User: The target is an HPr family phosphocarrier protein from Glycomyces: MAERRVKVTTEVGIQARPATVFVETAAQSAGEVFIAKTDGERHDAKSILQVLVLDVRPGDEIVLTGDDEDVLDRLAALVSASGTTGEHAGAEDGRDFADIDER

The starting nanobody, numbered sequentially along its chain, is: EVQLVESGGGLVQPGGSLRLSCAASDYLSRFNAMGWYRQAPGKGREFVAAITSGGRTDYADSVKGRFTISRDNSKNTVYLQMNSLRAEDTAVYYCAAVRLGPRNQLYWGQGTQVTVSS

The two are predicted to dock like this:
């Protein structure tokens, strides 16, 4: 099985609606997918009960395990999506002038 | 308001058996998953077993082969049959249920004490 270690940087962690999206994404793998907090027991990432109870918060590290590396990469991206830093984040739109006072 | 009420806990000798029940105040078909967690004194809450609305079951490694989760939809009740009990199974056992909707809702019972002691 492949493994991905991910720091959770999304605003709410894996809770509420993000947890539903996470579990639905894990379910796209034909094989098993597991989630654990660092040093914790593995839980079924396809189980909404186990994912919600795990209570993953921003700043936690998690370990994702499974045979479908594309699914693992998508899960990792789901919990890291808001952590993207980009000078173009507010620039719409690629504009050279980005902000009037931009440096 | 959904309520979950556990029962069936008690004192039992090592090697003994208990059957826990979790009665829900709503039809079991309205929950996407239900399960059991436990918490021993001074420890965090630990997954024990789960059953989905489709009937798929899962167990913690520490209880596989000894515990069986099941349900009776006509009684709105989920059960945990615990066999070959050991001292390390001593804990408060909590029923949990999830209902999906506009916001996912997680419900907990109040817990039932299981004590395994000579």
């Amino acid at each position: 099985m492949a493994e991905r270690r991910v720091k959770v940087t999304t605003e709410v962690g894996i809770q509420a609606r993000p947890a539903t999206v996470f579990v639905e994404t894990a379910a796209q793998s034909a094989g098993e997918v597991f989630i654990a907090k660092t040093d914790g027991e593995r839980h079924d990432a396809k189980s909404i009960l186990q994912v919600l109870v795990l209570d993953v918060r921003p700043g936690d590290e998690i370990v994702l395990t499974g045979d479908d590396e594309d699914v693992l990469d998508r899960l990792a991206a789901l919990v890291s999506a808001s952590g993207t830093t980009g000078e173009h984040a507010g620039a719409e739109d690629g504009r050279d002038f980005a902000d009037i006072d931009e440096r | 308001e959904v309520q979950l009420v556990e029962s069936g806990g008690g004192l039992v000798q090592p090697g003994g058996s208990l059957r826990l029940s979790c009665a829900a105040s709503d039809y079991l078909s309205r929950f996407n998953a239900m399960g059991w967690y436990r918490q021993a004194p001074g420890k965090g809450r630990e997954f024990v077993a789960a059953i989905t609305s489709g009937g798929r079951t899962d167990y913690a490694d520490s209880v596989k082969g000894r515990f069986t989760i099941s349900r009776d939809n006509s009684k709105n009740t989920v059960y945990l049959q615990m066999n070959s009990l050991r001292a390390e199974d001593t804990a408060v056992y909590y029923c949990a249920a999830v209902r999906l909707g506009p916001r996912n809702q997680l419900y907990w019972g109040q817990g039932t004490q299981v004590t395994v002691s000579s």

Where do they meet?

Expert: The nanobody covers a helical, largely hydrophobic patch of the target. Binder V98 rests against target I48, L49 and L52, while binder Y37, L106 and W108 surround target V53. At the edges, binder D58 hydrogen bonds to target Q50, and binder N104 to target T20 and the A16 backbone. All structures and binding effects here are computed, and none has been tested experimentally.

User: Tell me whether the L100->F variant gains or loses affinity.

Expert: Neither; predicted affinity is essentially unchanged. This CDR3 leucine only grazes target T20 and I48, and phenylalanine finds no lasting contact. The parent sequence stays.

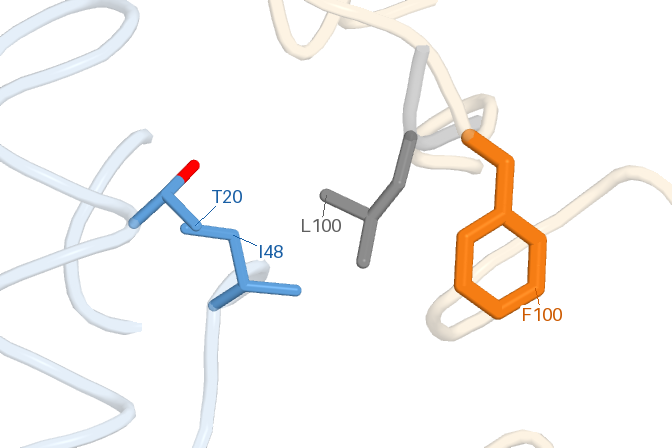
L100->F near target T20 and I48, with the old side chain gray, the new one orange and target residues blue. Each close-up shows one of several predicted models, with close polar atoms joined by dashes; some don't hold up in repeat predictions, and the text doesn't count them.

User: What does R56->H do to affinity?

Expert: Nothing meaningful in the prediction. Neither side chain at this CDR2 position engages the target consistently, so R56 stays.

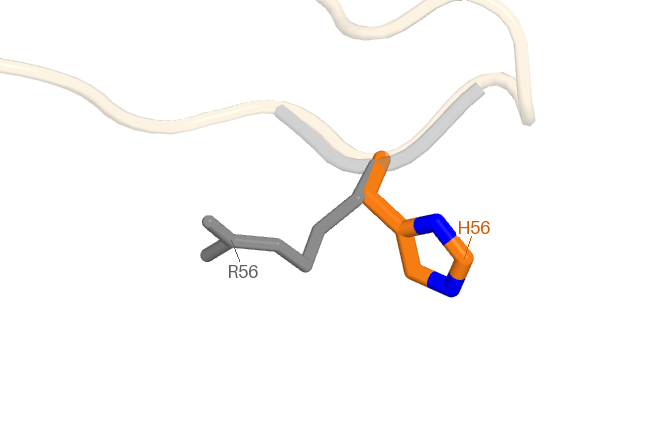
R56->H, with the old binder overlaid on the new pose and no target residue near enough to draw.

User: Should V98->L be considered a gain-of-binding variant?

Expert: No, predicted binding falls sharply. This CDR3 valine nestles against target I48, L49 and L52, whereas leucine yields no reliable docked structure. The longer side chain probably does not fit, and V98 stays.

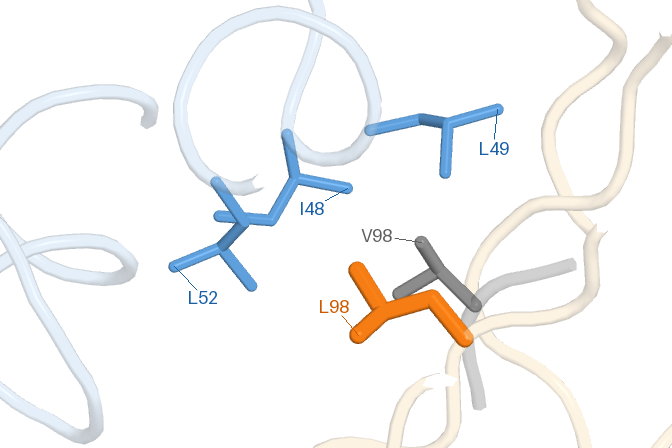
V98->L beside target I48, L49 and L52.

User: Does D58->G gain or lose affinity?

Expert: Neither, as modeled. Glycine removes a negative CDR2 charge near target D44, but also the hydrogen bond to target Q50. The effects may cancel, and the substitution is not kept.

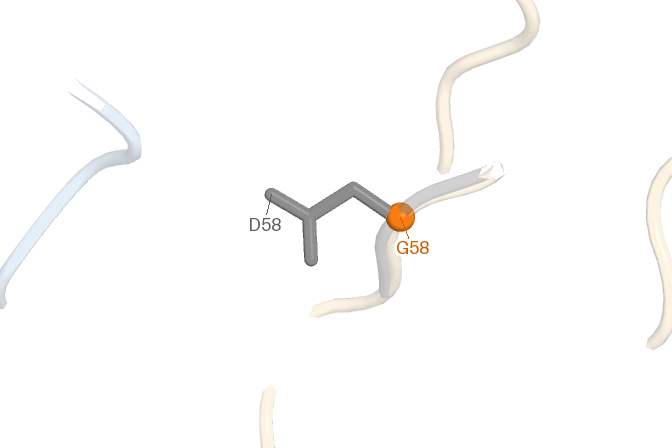
D58->G, with the old binder overlaid on the new pose and no target residue within drawing range.

User: What does D58->R + P102->G do to affinity?

Expert: It raises predicted affinity, and this becomes the parent sequence. Arginine trades the bond to target Q50 for a salt bridge with D44, hydrogen bonds to the K46 and D101 backbones, and packing that includes S47. In CDR3, glycine loses proline's faint touch on target R17, and binder Q105 replaces N104 against target A16. Turning repulsion into attraction is a plausible explanation, but neither substitution is tried alone.

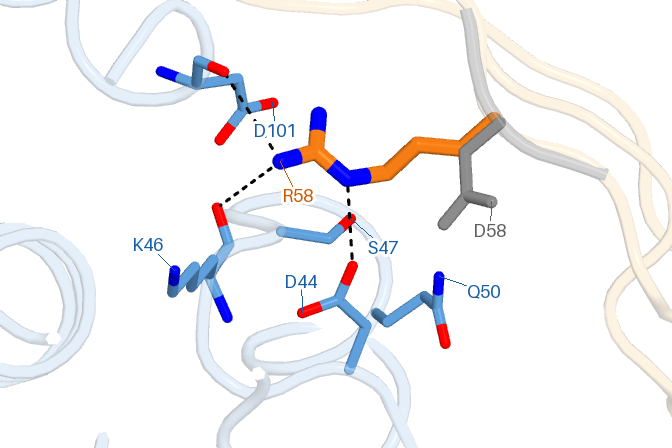
D58->R with target D44, K46, S47, Q50 and D101, the old binder overlaid on the new pose.

User: Is G54->H a gain-of-binding variant?

Expert: No, predicted binding is neutral. This CDR2 glycine just brushes target A98, and histidine adds no stable contact, so G54 remains.

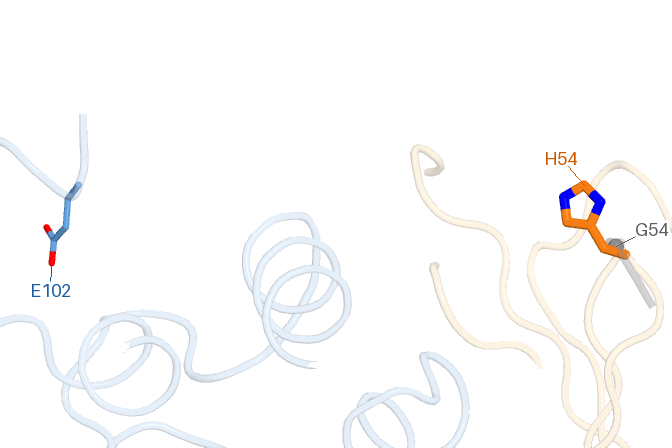
G54->H near target E102.

User: Tell me whether R58->E + V98->E gains or loses affinity.

Expert: It loses a great deal of predicted affinity, with no dependable complex, and is dropped. One glutamate replaces the arginine paired with target D44, and the other puts a charge where valine meets target L49 and L52. Either could be harmful.

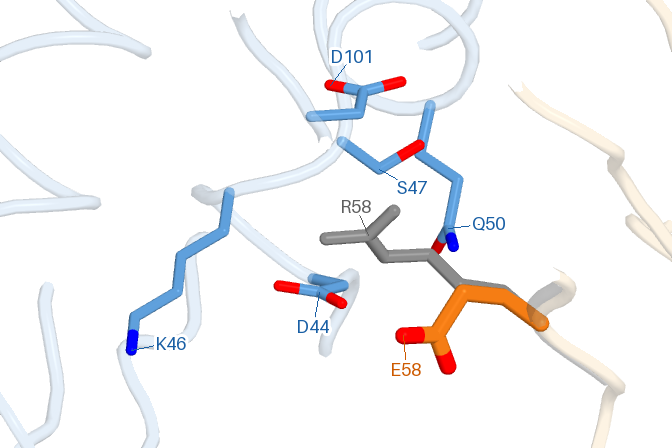
R58->E with target D44, K46, S47, Q50 and D101, the variant overlaid on the parent's pose.

User: What does T52->S do to affinity?

Expert: It raises modeled affinity and is carried forward. Serine keeps this CDR2 position against target D101 and adds a hydrogen bond to E102. Shedding threonine's methyl group may let the hydroxyl approach the acidic loop more easily.

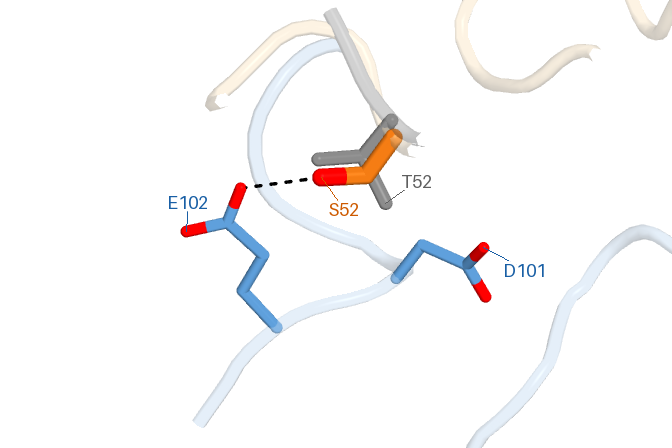
T52->S beside target D101 and E102.

User: Should N32->D + R58->D count as a gain of binding?

Expert: No, predicted binding drops, and neither is kept. CDR1 position 32 loses its packing and backbone hydrogen bond with target F97. Position 58 regains target Q50 but gives up salt bridges to D44 and D101. Binder R56 now pairs with target D44, yet binder S52 and G54 let go of target E102. Extra negative charge probably suits this acidic surface poorly, though the two effects cannot be separated.

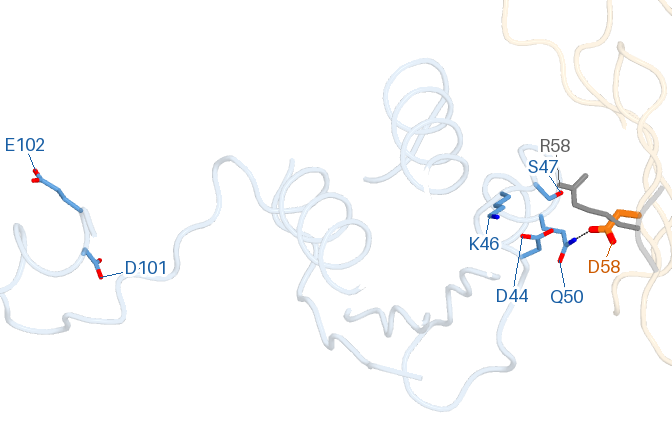
R58->D among target D44, K46, S47, Q50, D101 and E102.

User: Does V98->P + L106->Y gain or lose affinity?

Expert: It loses heavily in the prediction, giving no trustworthy pose, so the parent sequence stands. Both original CDR3 residues cover the hydrophobic patch, with L106 against target L52 and V53. Proline could distort the loop, or tyrosine could crowd the patch.

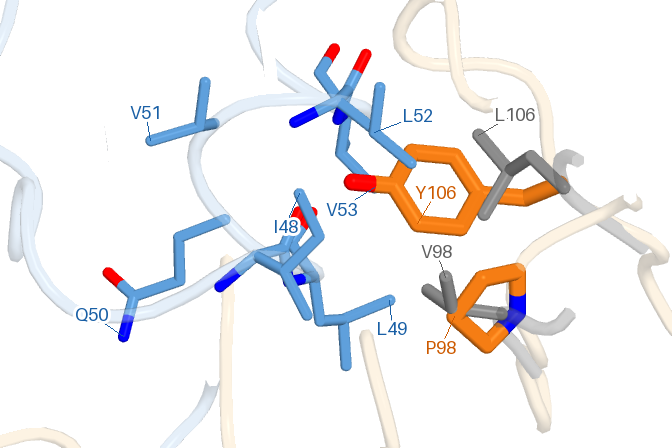
V98->P + L106->Y against target I48 through V53, the variant overlaid on the parent's pose.

User: What does S52->N do to affinity?

Expert: Predicted affinity holds steady. Asparagine, also compact and polar, preserves the contact with target D101 and the hydrogen bond to E102. Serine stays.

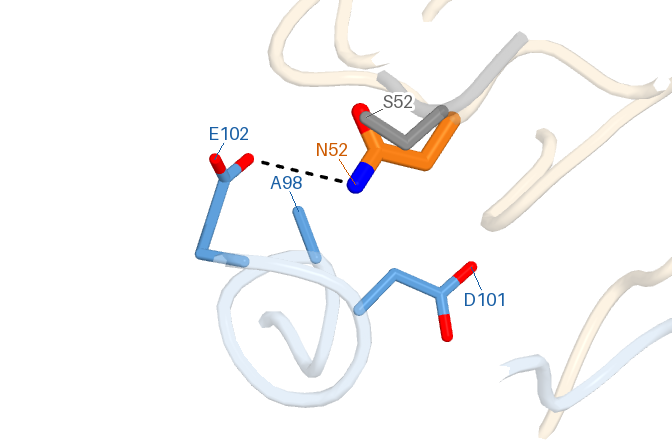
S52->N near target A98, D101 and E102.

User: Is S53->R a gain-of-binding variant?

Expert: No, modeled binding is neutral. This CDR2 serine touches target A98 and hydrogen bonds to its backbone. Arginine only skims target A98 and E102, and binder S52 loses its bond to E102. The contacts do not explain why these losses cost so little. S53 remains.

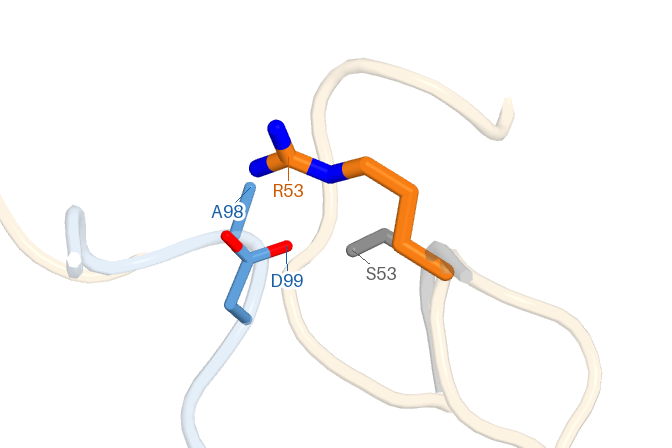
S53->R near target A98 and D99.

User: Tell me whether L100->Y gains or loses affinity.

Expert: It loses predicted affinity and is discarded. In this parent sequence, binder L100 lies against target I48, F97 and I100. Tyrosine leaves them and merely grazes target R95, while binder N32 loses its bond to the target F97 backbone. Phenylalanine was tolerated before this cluster formed, so the cost could reflect either the ring's bulk or its hydroxyl.

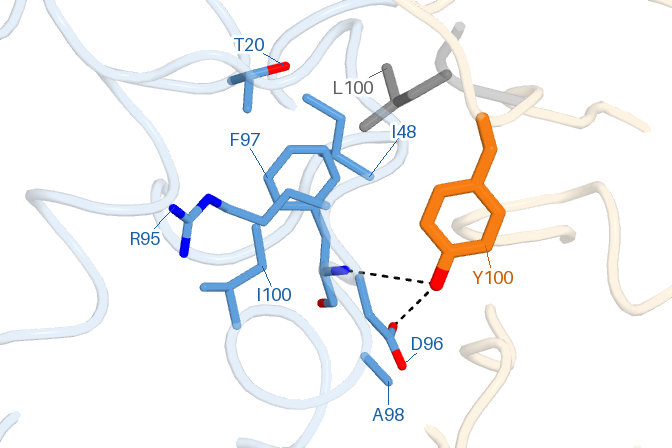
L100->Y with target T20, I48, R95, F97 and I100.

User: What does M34->F do to affinity?

Expert: It lowers predicted affinity greatly. Both side chains at this CDR1 position hardly reach target L49, but the pose shifts. Binder N104 gains a hydrogen bond to target T20, while binder N32 loses its bond to target F97 and binder S52 leaves target D101 and E102. Position 34 usually points into a nanobody's core, so the ring may displace the binding loops. M34 stays.

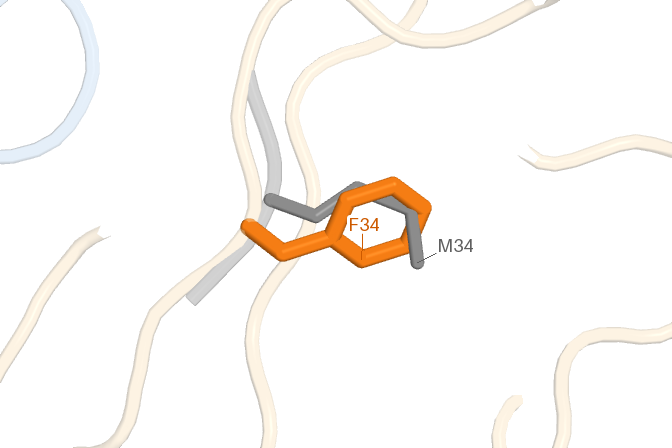
M34->F, with no target residue near enough to draw.

User: Should V98->M be considered a gain-of-binding variant?

Expert: No, computed binding falls steeply, with no credible docked structure to replace valine's fit against target I48, L49 and L52. As with leucine, hydrophobicity seems insufficient when the side chain is longer. Valine stays.

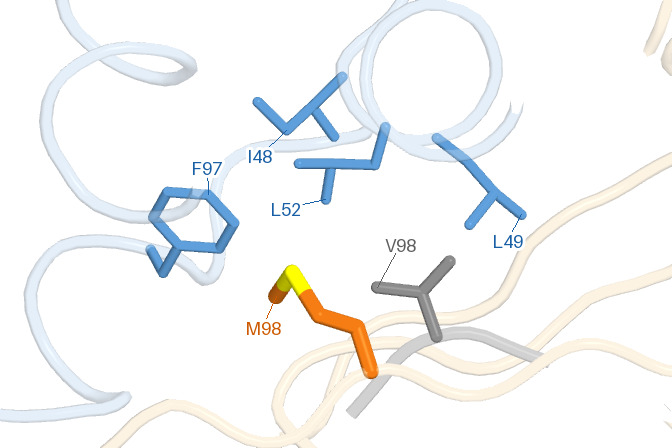
V98->M beside target I48, L49, L52 and F97.

User: Does S52->R gain or lose affinity?

Expert: It loses much predicted affinity and is not kept. Arginine forms a salt bridge with target D101, but only rests against E102 without serine's hydrogen bond. Binder R58 loses target S47 and the D101 backbone, and binder N32 loses its bond to target F97. The long side chain appears to disrupt more than its charge repays.

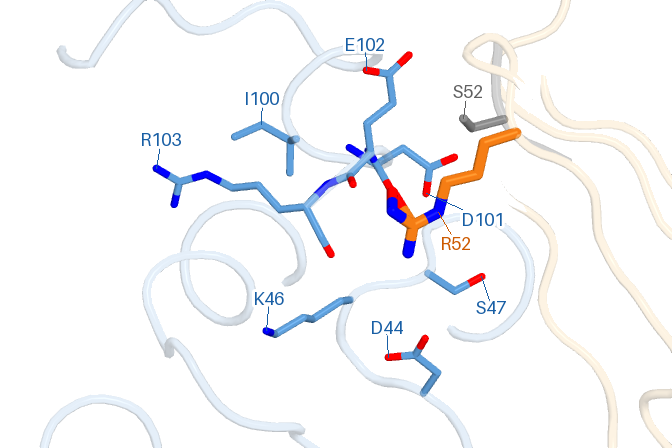
S52->R with target D44, K46, S47 and I100 through R103.

User: What does A33->I do to affinity?

Expert: It lowers modeled affinity. This CDR1 alanine lightly touches target I48, L49 and D101. Isoleucine sits more firmly against I48 and L49, but the pose moves. Binder Q105 gains a bond to the target A16 backbone, while binder N32, S52 and R58 lose hydrogen bonds to target F97, E102 and D101, respectively. The bulk probably wedges that loop away, and alanine stays.

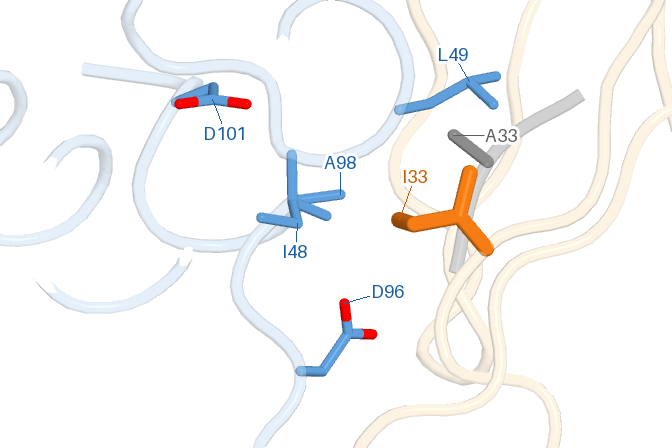
A33->I with target I48, L49, D96, A98 and D101.

User: Is N104->S a gain-of-binding variant?

Expert: Yes, it gains predicted binding and is kept. In this parent sequence, neither asparagine nor serine at this CDR3 position holds a target contact. Binder N32 newly touches target I100, but the contacts do not clearly explain the gain.

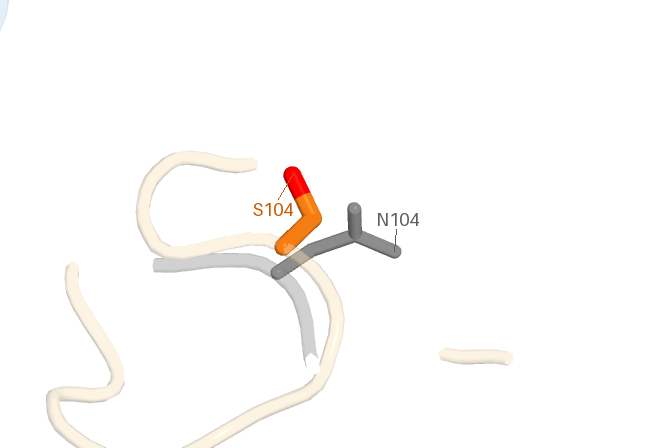
N104->S, with no target residue within drawing range.

User: Which design is best overall?

Expert: The one carrying T52->S + D58->R + P102->G + N104->S, which has a confidently modeled interface and is predicted to bind far better than the start: EVQLVESGGGLVQPGGSLRLSCAASDYLSRFNAMGWYRQAPGKGREFVAAISSGGRTRYADSVKGRFTISRDNSKNTVYLQMNSLRAEDTAVYYCAAVRLGGRSQLYWGQGTQVTVSS

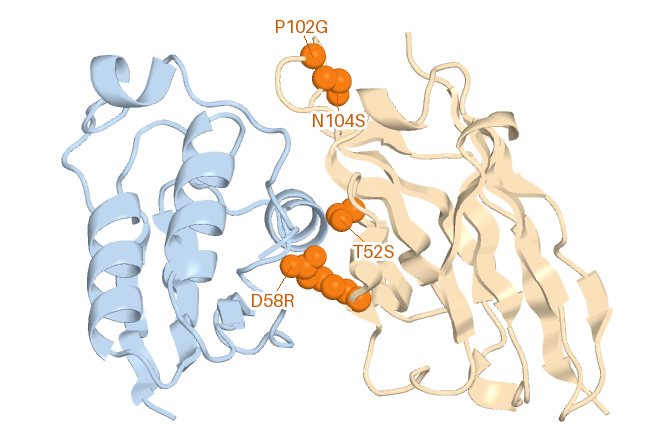
The final complex, with the target pale blue, the binder pale orange and side chains that differ from the start as orange spheres.

User: What does this target want from a binder?

Expert: The predictions favor close hydrophobic cover of target I48, L49, L52 and V53. That means a short, branched valine at binder position 98, supported by Y37, L106 and W108, with F47 against target Q50. Binder L100 joins target I48 to F97 and I100.

Along the target's acidic edge, they favor polar partners. Binder R58 pairs with target D44 and D101, serine or asparagine at binder position 52 bonds to target E102, and binder N32 holds the target F97 backbone. Serine is preferred to asparagine at binder position 104, for unclear reasons.

They disfavor longer side chains at binder position 98, isoleucine at 33, phenylalanine at 34, arginine at 52 and tyrosine at 100. Variants with acidic residues at 58 plus 32 or 98 also fare poorly, as does proline at 98 with tyrosine at 106. A new salt bridge or tighter packing is not expected to help if it breaks the surrounding hydrogen bonds.